The site on DivK, a polar-differentiation response regulator from Herbaspirillum, posed a problem of mixed chemistry. Its helices presented leucine, isoleucine and valine side chains among aspartates, glutamates and histidines. A binder had to cover the greasy surface while accommodating charged neighbours that are costly to pull away from water.

The target sequence, possibly a single domain of the protein: MDSLPARSGGAGKEDENVASKGKDKTVLVVEDHEDSRELLCEILEHSGLSVIAAANGIEAIERMQSQVPSVVLTDMSMPRMDGIELARYIKSHDRYGHIPVALISANLPAASAHFPEISAFLLKPCSVDHLLSTVAQLLR

The starting nanobody (VHH): QLQLVESGGGLVQAGGSMRLSCAASGTINDYLVGWHRQAPGKQRELVAKILIEKTKYDDSVKGRFTISRDNTKNTVYLQMNSLKVEDTAVYYCAARNALDPERTYWGQGTQVTVSS

Here is the predicted structure of the unmutated complex.
């Protein structure tokens, strides 16, 4: 009897092994709403990414001192230091200037606005698939 | 706009079981979905929620209630076992997208009455 069934793996999914795209990469999530921060972290961790989180821009900077992320995903509207201000800090910093920053916002910026510090914009609400594909693109 | 319709409520004797359903008008894969309840004279409270693979329960229902989902039917269920008179309430389904924290969609509610 033939002893080698052709049964080698899990089910084929359109988005194959997500863990292979970012297994050793860290995403910093910056979001002031606790439930939204938790949901974003769960989504990203479920996809196989390592995640660190911050509730505001000041805490984000503190987290980066301990562990340098590969991508920063930040909400636009935050008290004291908004997402654009955080992106400018990151891009101007000798140590962090290479890190891509994605901005989550309820509104896209005006077509005339120019934000070279922002590597990607995510318009709320967005799908999990769109969020993950954007992060994957930024991770290269 | 996402619409949620609850069903499965009614009258049940204490110790009995009941399953509630929350049917969504569209895909809910990207949503945190929860069951809440409001007893007479009380504030609405979270009973159970499900996100992707993770579930969470209020302590008063742990071990008796199970939340689950069927993505092919865009439906979330609440299996309620060992029902107590204290579980009497209107039960509401709620859904919220992770990237739109200010918008929660609510169903109209379904009455659950547990008699002794």
């Amino acid at each position: 009897m033939d002893s080698l069934p052709a049964r080698s793996g899990g089910a084929g999914k359109e988005d194959e092994n997500v863990a292979s795209k970012g297994k050793d990469k860290t995403v910093l999530v910056v979001e002031d709403h606790e439930d939204s921060r938790e949901l974003l972290c769960e989504i990203l961790e479920h996809s196989g990414l390592s995640v660190i989180a911050a509730a505001n821009g000041i805490e984000a900077i503190e987290r980066m001192q301990s562990q340098v992320p590969s991508v920063v995903l930040t909400d636009m509207s935050m008290p004291r230091m908004d997402g654009i201000e955080l992106a400018r800090y990151i891009k101007s910093h000798d140590r962090y200037g290479h890190i891509p920053v994605a901005l989550i916002s309820a509104n896209l910026p005006a077509a005339s606005a120019h934000f070279p510090e922002i590597s990607a914009f995510l318009l709320k609400p967005c799908s999990v698939d769109h969020l993950l594909s954007t992060v994957a693109q930024l991770l290269r | 706009q996402l619409q949620l319709v609850e069903s499965g409520g009614g009258l049940v004797q204490a110790g009995g079981s009941m399953r509630l359903s929350c049917a969504a008008s569209g895909t809910i894969n990207d949503y945190l979905v929860g069951w809440h309840r409001q007893a007479p004279g009380k504030q609405r409270e979270l009973v159970a929620k499900i996100l992707i693979e993770k579930t969470k329960y209020d302590d008063s229902v742990k071990g008796r209630f199970t939340i689950s989902r069927d993505n092919t039917k865009n439906t979330v269920y609440l299996q309620m076992n060992s029902l107590k008179v204290e579980d009497t309430a209107v039960y509401y389904c709620a859904a919220r997208n992770a990237l739109d924290p200010e918008r929660t969609y609510w169903g109209q509610g379904t009455q659950v009455t547990v008699s002794s």

All structures and effects on binding came from a structure prediction model, so they are presumably reasonable guesses rather than measurements. Residues are numbered sequentially along each chain, not by an antibody scheme.

At the start, all three binder loops met the site. In CDR1, D30 lay against target V128 and L32 against target L39. CDR2 residues 51 to 54 covered target L39, E42, I43 and H46. In CDR3, R96 paired with target D35, while A98, L99 and P101 added packing. Each candidate carried one or two binder mutations made on the incumbent, the best design so far.

## Candidate 1: I52W and E102T

Combining I52W with E102T weakened predicted binding, and the starting design remained the incumbent. Binder I52 had rested against target I43 and H46, whereas E102 had no consistent partner. The mutant could not be placed reliably, so its contacts were unknown. A bulky indole may have crowded the helix, but the pair did not separate that effect from the change at 102.

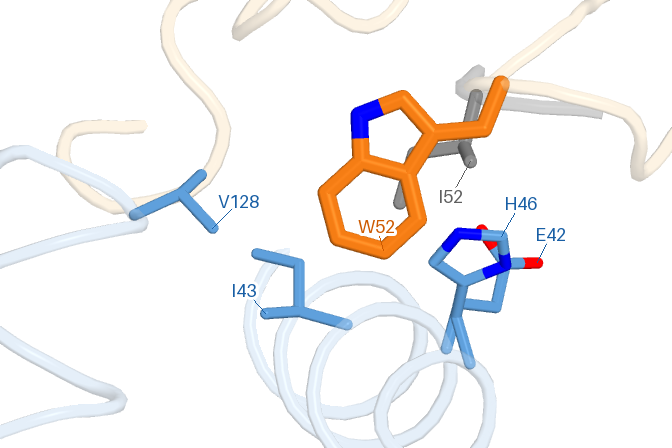
I52W near target E42, I43 and H46, with the old side chain in gray, the new one in orange and target residues in blue. Dashes in these pictures mark polar contacts in a single prediction; only those that persist from model to model count as bonds in the text.

## Candidate 2: L51D

With L51D, the nanobody was less likely to bind, by the model, and the mutation was dropped. The leucine had lain across target L39 and E42, and no dependable arrangement emerged for the aspartate variant. A carboxylate here would plausibly be repelled by the glutamate and poorly solvated beside the target's leucine.

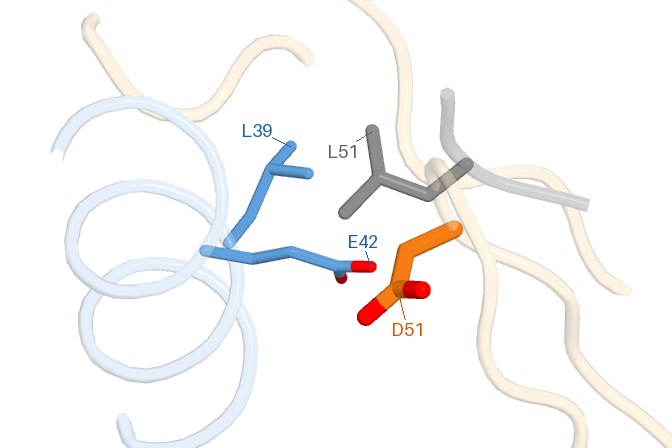
L51D beside target L39 and E42.

## Candidate 3: D30R

D30R strengthened the modelled interaction, and this candidate became the incumbent. Both side chains touched target V128. Elsewhere, binder L32 gained contact with target D35, binder I52 reached target L39, and binder L51 exchanged target E42 for E38. Replacing a negative charge with a positive one probably suited the acidic surface, although this structure showed no salt bridge for the arginine.

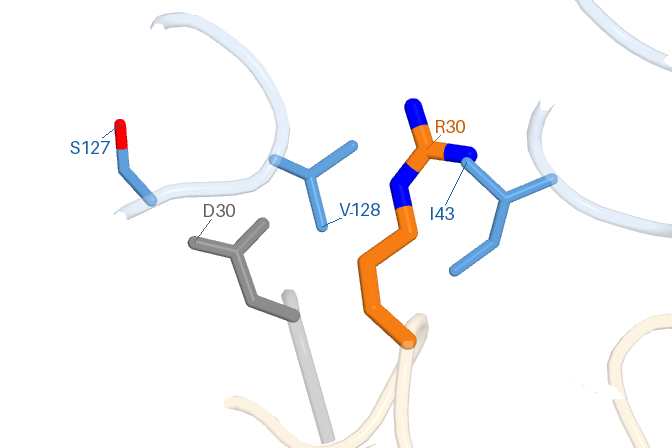
D30R with target I43, S127 and V128.

## Candidate 4: I52N and P101Q

The candidate carrying I52N and P101Q was expected to be a much weaker binder and was set aside. In the incumbent, I52 nestled among target L39, E42, I43 and H46, with a backbone hydrogen bond to E42, and P101 touched target S36. The mutant's placement was uncertain. Asparagine may have forfeited hydrophobic burial, and losing the proline may have loosened CDR3, but neither effect was isolated.

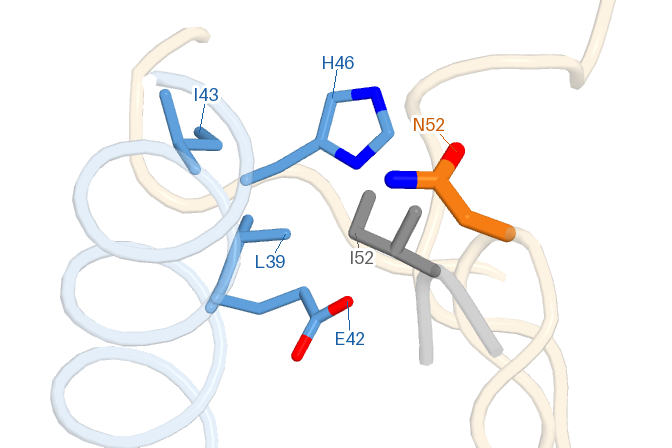
I52N among target L39, E42, I43 and H46.

## Candidate 5: N97S

The modelled interface improved with N97S, which joined D30R in the incumbent. Asparagine and serine alike only grazed target L39, so the contacts did not explain the gain. The smaller side chain might have helped CDR3 settle into a suitable shape.

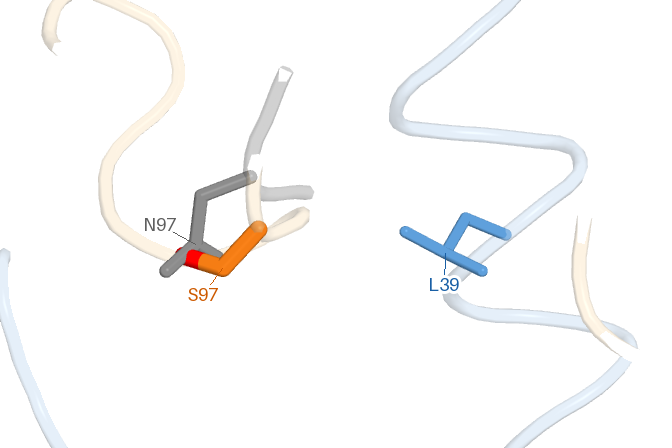
N97S next to target L39.

## Candidate 6: L51N

L51N left predicted binding about the same, so the incumbent kept its leucine. That side chain had leaned on target E38 and L39. Asparagine retained the L39 contact and formed a hydrogen bond to target E42, perhaps an even trade. Since the similarly sized aspartate had fared poorly, charge looked a likelier cause of that earlier loss than polarity alone.

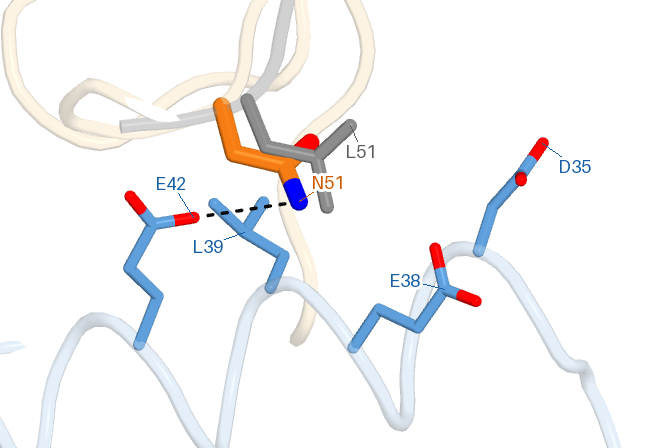
L51N with target D35, E38, L39 and E42.

## Candidate 7: I52V

After I52V, the modelled interaction was essentially unchanged, and isoleucine stayed. Valine preserved the backbone hydrogen bond to target E42 and the packing against target E42, I43 and H46, but no longer reached target L39. A branched hydrophobic side chain one carbon smaller apparently did most of the same work.

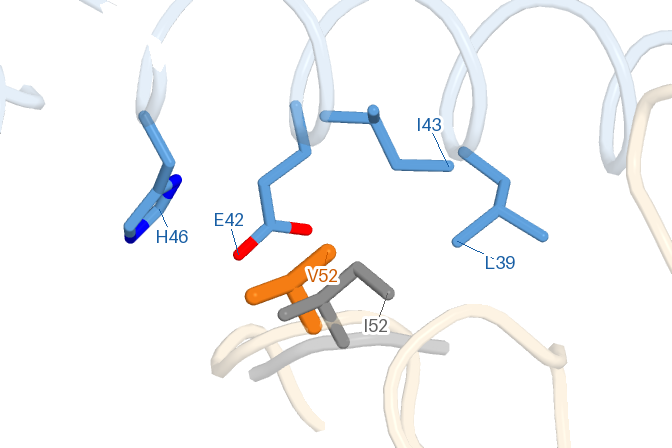
I52V against target L39, E42, I43 and H46.

## Candidate 8: L51V and A98S

The modelled interface deteriorated sharply under L51V and A98S, and neither was kept. Binder V51 touched target L39 and E42 instead of E38 and L39. Binder A98 had fitted against target L39 and L40, whereas serine only brushed target L39 and P125.

The nanobody also shifted, and its I52 and E53 lost their backbone hydrogen bonds to target E42. New contacts, including a salt bridge from binder K54 to that glutamate, evidently did not compensate. A hydroxyl may have been unwelcome beside two leucines, though the valine could also have driven the shift.

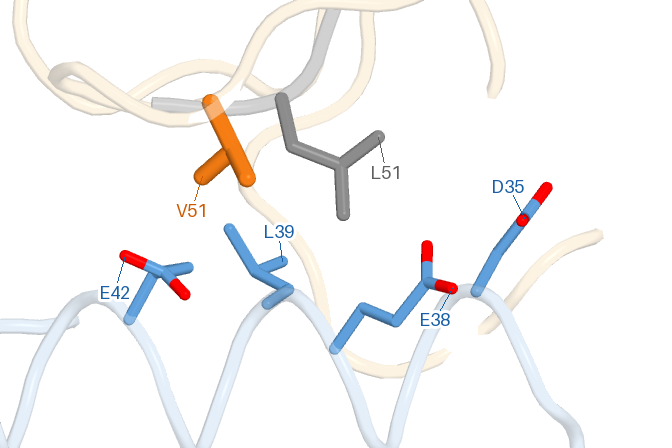
L51V alongside target D35, E38, L39 and E42.

## Candidate 9: R30M

Predicted binding was weaker with R30M, and the arginine was retained. In the incumbent's structure, R30 both lay against target V128 and formed a salt bridge with target D129. Methionine kept the V128 contact and added target I43, but could not pair with an aspartate. The extra nonpolar contact seemed to be worth less than the charge.

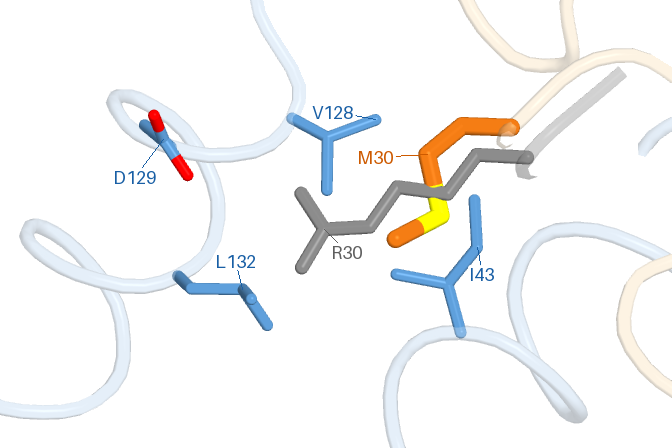
R30M near target I43, V128, D129 and L132.

## Candidate 10: K49N

K49N made the nanobody far less likely to bind, by the model, and was discarded. Binder K49 had formed a salt bridge with target D35, and without it no trustworthy complex was predicted. Asparagine is shorter and neutral, so the size of the loss suggested that reaching this aspartate with a positive charge helped to anchor CDR2.

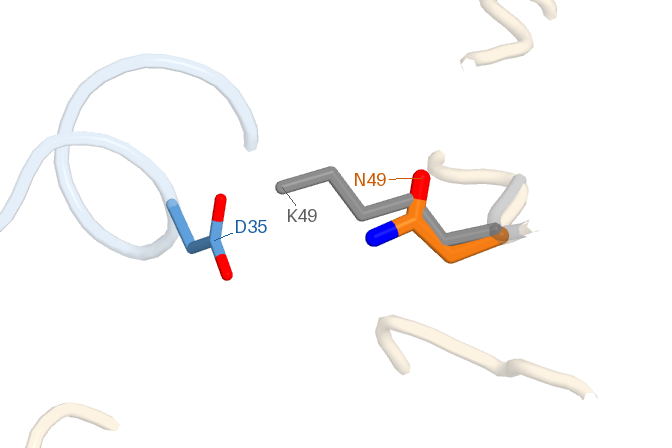
K49N and target D35, with the variant laid onto the earlier design's pose.

## Candidate 11: E53W

The modelled interaction became much weaker with E53W, leaving the incumbent in place. Tryptophan kept the glutamate's backbone hydrogen bond to target E42 and its contact with target H46, and added packing against E42. However, the binder moved. Its K54 gained a salt bridge with target E45, but its R30 lost the bridge to target D129 and its I52 lost packing against target E42 and H46. Accommodating the large ring appeared to cost more valuable contacts elsewhere.

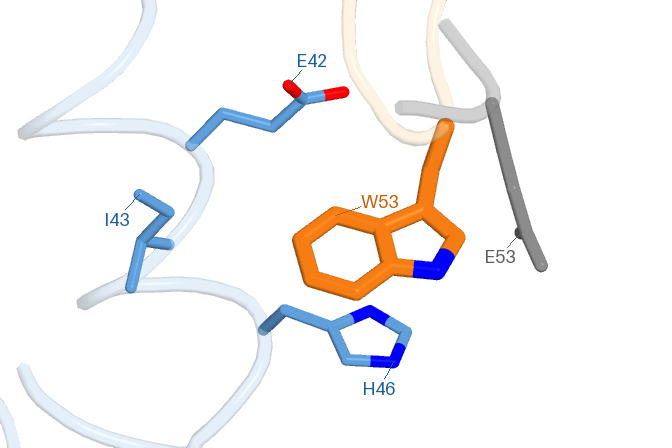
E53W by target E42, I43 and H46, with the old binder laid onto the new pose.

## Candidate 12: L32F

L32F gave what was expected to be a far weaker binder, so leucine remained. Binder L32 had sat against target D35, and the phenylalanine variant found no convincing position on the target. The rigid ring may not have fitted the available space, although there were no reliable new contacts to confirm this.

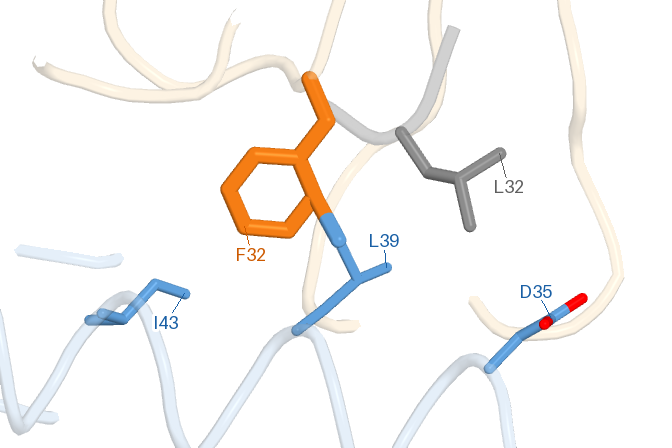
L32F with target D35, L39 and I43.

## Candidate 13: L51G and R96M

Together, L51G and R96M made predicted binding much stronger, and both entered the incumbent. Glycine gave up the leucine's packing against target E38 and L39, only skimming L39 and E42. Methionine replaced the arginine's salt bridge to target D35 with packing across target H33, D35 and S36. Target S36 also gained a backbone hydrogen bond from binder A98 and a contact with binder P101.

CDR3 may have seated more closely, with binder K49 still available to balance the aspartate's charge. Glycine could also have given CDR2 useful room or flexibility, so the credit belonged to the pair.

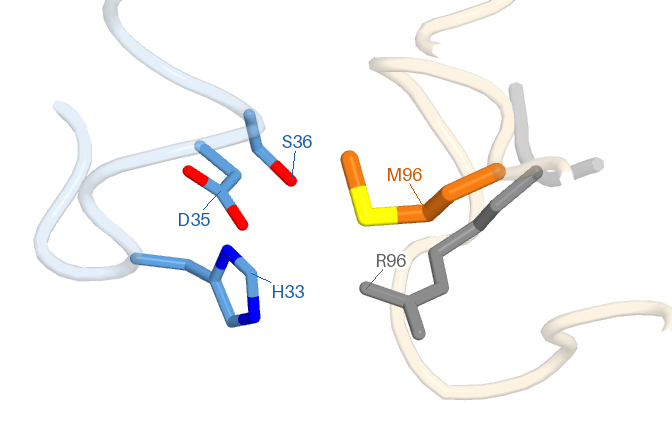
R96M against target H33, D35 and S36.

## Candidate 14: Y31R and L32T

With Y31R and L32T, the modelled interface deteriorated, and the pair was not adopted. Binder position 31 made only glancing contact with target L39 before and after. Threonine lost the leucine's contact with target D35 and scarcely reached L39. Binder M96 also lost target H33, although binder K49 gained a salt bridge to target E38. Thinner packing around position 32 was a plausible cause, but an effect of the arginine could not be excluded.

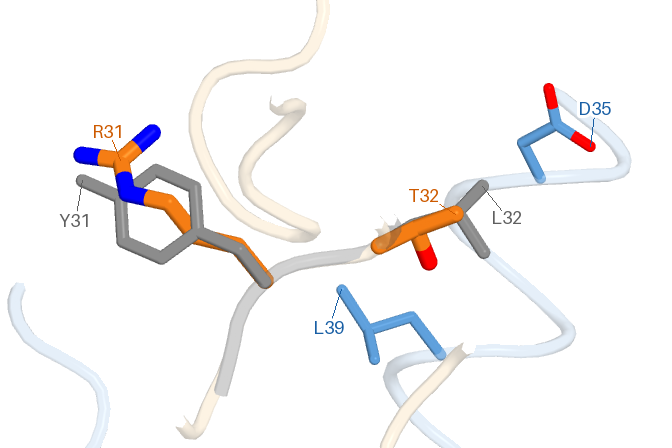
Y31R and L32T near target D35 and L39.

## Candidate 15: R30V

R30V greatly weakened the modelled interaction, and the incumbent stood. Valine still touched target V128, but the salt bridge to target D129 was gone. Binder P101 also moved from target H33 and S36 to K124. As with methionine, a nonpolar contact seemed no substitute for the ion pair, which may also have helped to orient the nanobody.

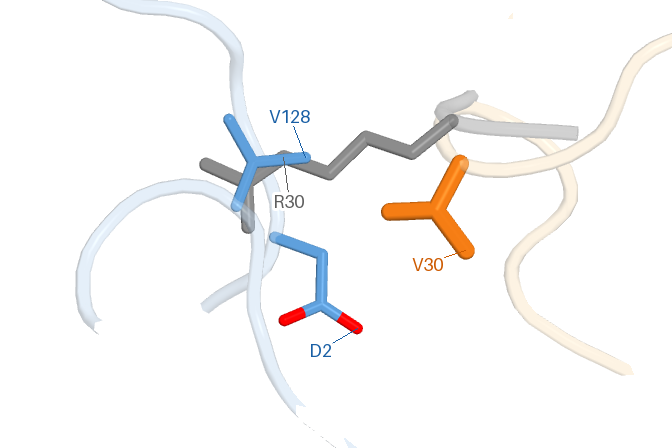
R30V with target D2 and V128, the old binder laid onto the new pose.

## Candidate 16: L32V and A98V

Pairing L32V with A98V made binding less likely, by the model, and both were dropped. Binder position 32 switched from target D35 to L39. Alanine at 98 had contacted target L39 and L40, with a backbone hydrogen bond to S36. Valine instead met target S36, L40 and D75, with a backbone hydrogen bond to K124.

Binder L99 gained a main-chain hydrogen bond with target C126 but lost target V128, and binder R30 lost both target V128 and D129. The rearrangement seemed to sacrifice more than it gained, though neither mutation was tested alone.

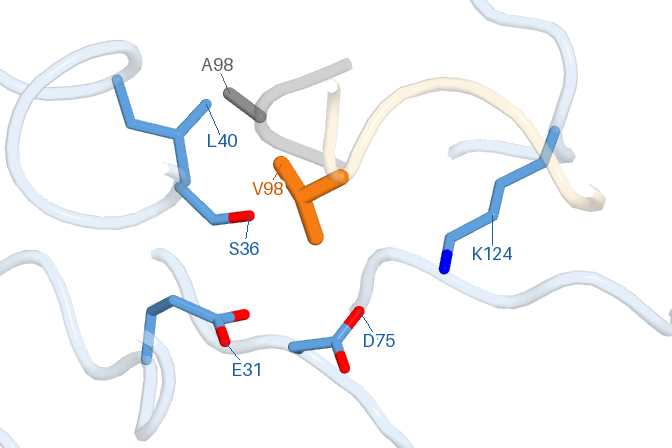
A98V among target S36, L40, D75 and K124, with the old binder laid onto the new pose.

## Candidate 17: G51K

The G51K variant was expected to be a weaker binder, so glycine was kept. Where glycine had hardly met the target, lysine lay against target E38 and L39 and formed a salt bridge with E38. These added contacts did not account for the loss. Immobilizing and partly desolvating a long, charged side chain may have cost more than the pairing returned.

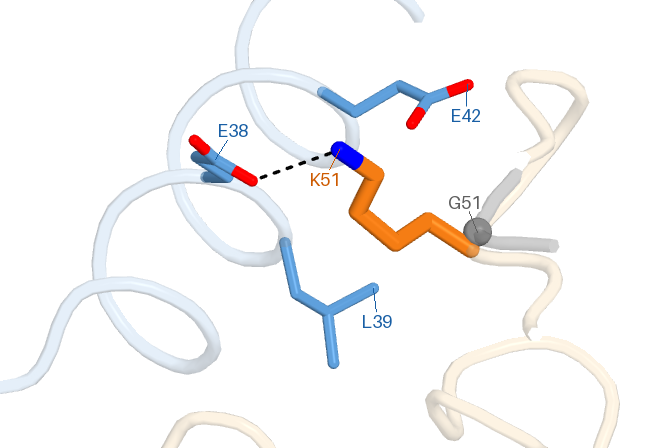
G51K beside target E38, L39 and E42.

## Candidate 18: L32E

L32E weakened predicted binding and was not carried forward. Leucine had packed against target D35, whereas glutamate touched target L39 and brought its own negative charge close to that aspartate. Binder M96 again lost target H33. Repulsion between the carboxylates was the simplest inference, perhaps compounded by losing the leucine's shape.

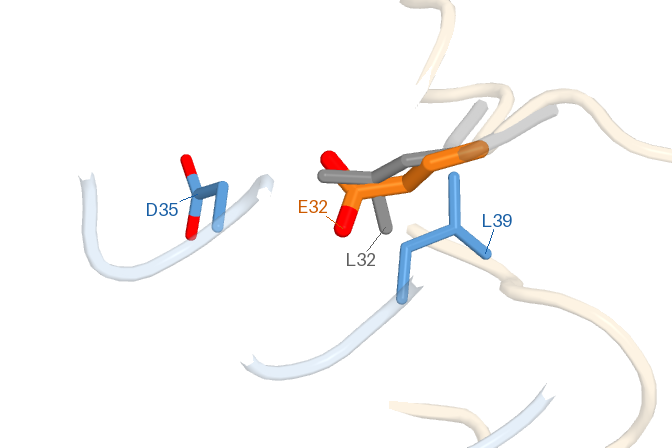
L32E next to target D35 and L39.

## The resulting design

The best design overall was candidate 13, which carried D30R, L51G, R96M and N97S. Its interface was modelled with confidence, and its predicted binding was much stronger than that of the start.

Its sequence: QLQLVESGGGLVQAGGSMRLSCAASGTINRYLVGWHRQAPGKQRELVAKIGIEKTKYDDSVKGRFTISRDNTKNTVYLQMNSLKVEDTAVYYCAAMSALDPERTYWGQGTQVTVSS

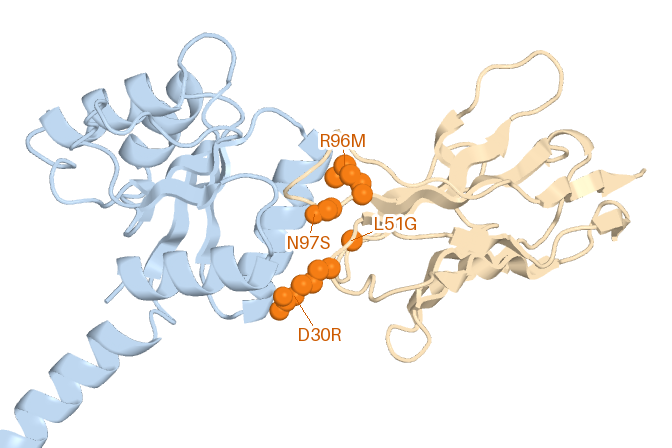
The whole final complex, with the target in pale blue, the binder in pale orange and side chains that differ from the start as orange spheres.

The predictions favored aliphatic side chains over the site's hydrophobic centre. Binder I52 covered target L39, I43 and H46, and valine served about equally well there. The small binder A98 fitted against target L39 and L40, while binder L99, never varied, reached target L40, C126, V128 and L131. Binder M96, introduced together with G51, joined P101 against target H33 and S36. At binder position 32, no candidate that replaced leucine matched its incumbent.

Around that centre, the predictions favored long, positive side chains at particular places: binder R30 for target D129 and binder K49 for target D35. Binder K54 and K56 paired with target E45 and E38, respectively, though neither was tested by mutation. Backbone hydrogen bonds tied binder residues 52 to 54 to target E42.

The binder changes to avoid, by the model, were acidic residues at 30, 32 or 51, loss of the positive charge at 30 or 49, and large aromatic rings at 32 or 53. Positive charge was not favored everywhere: lysine at 51 weakened predicted binding despite forming a new salt bridge, and the best design had given up the arginine at 96.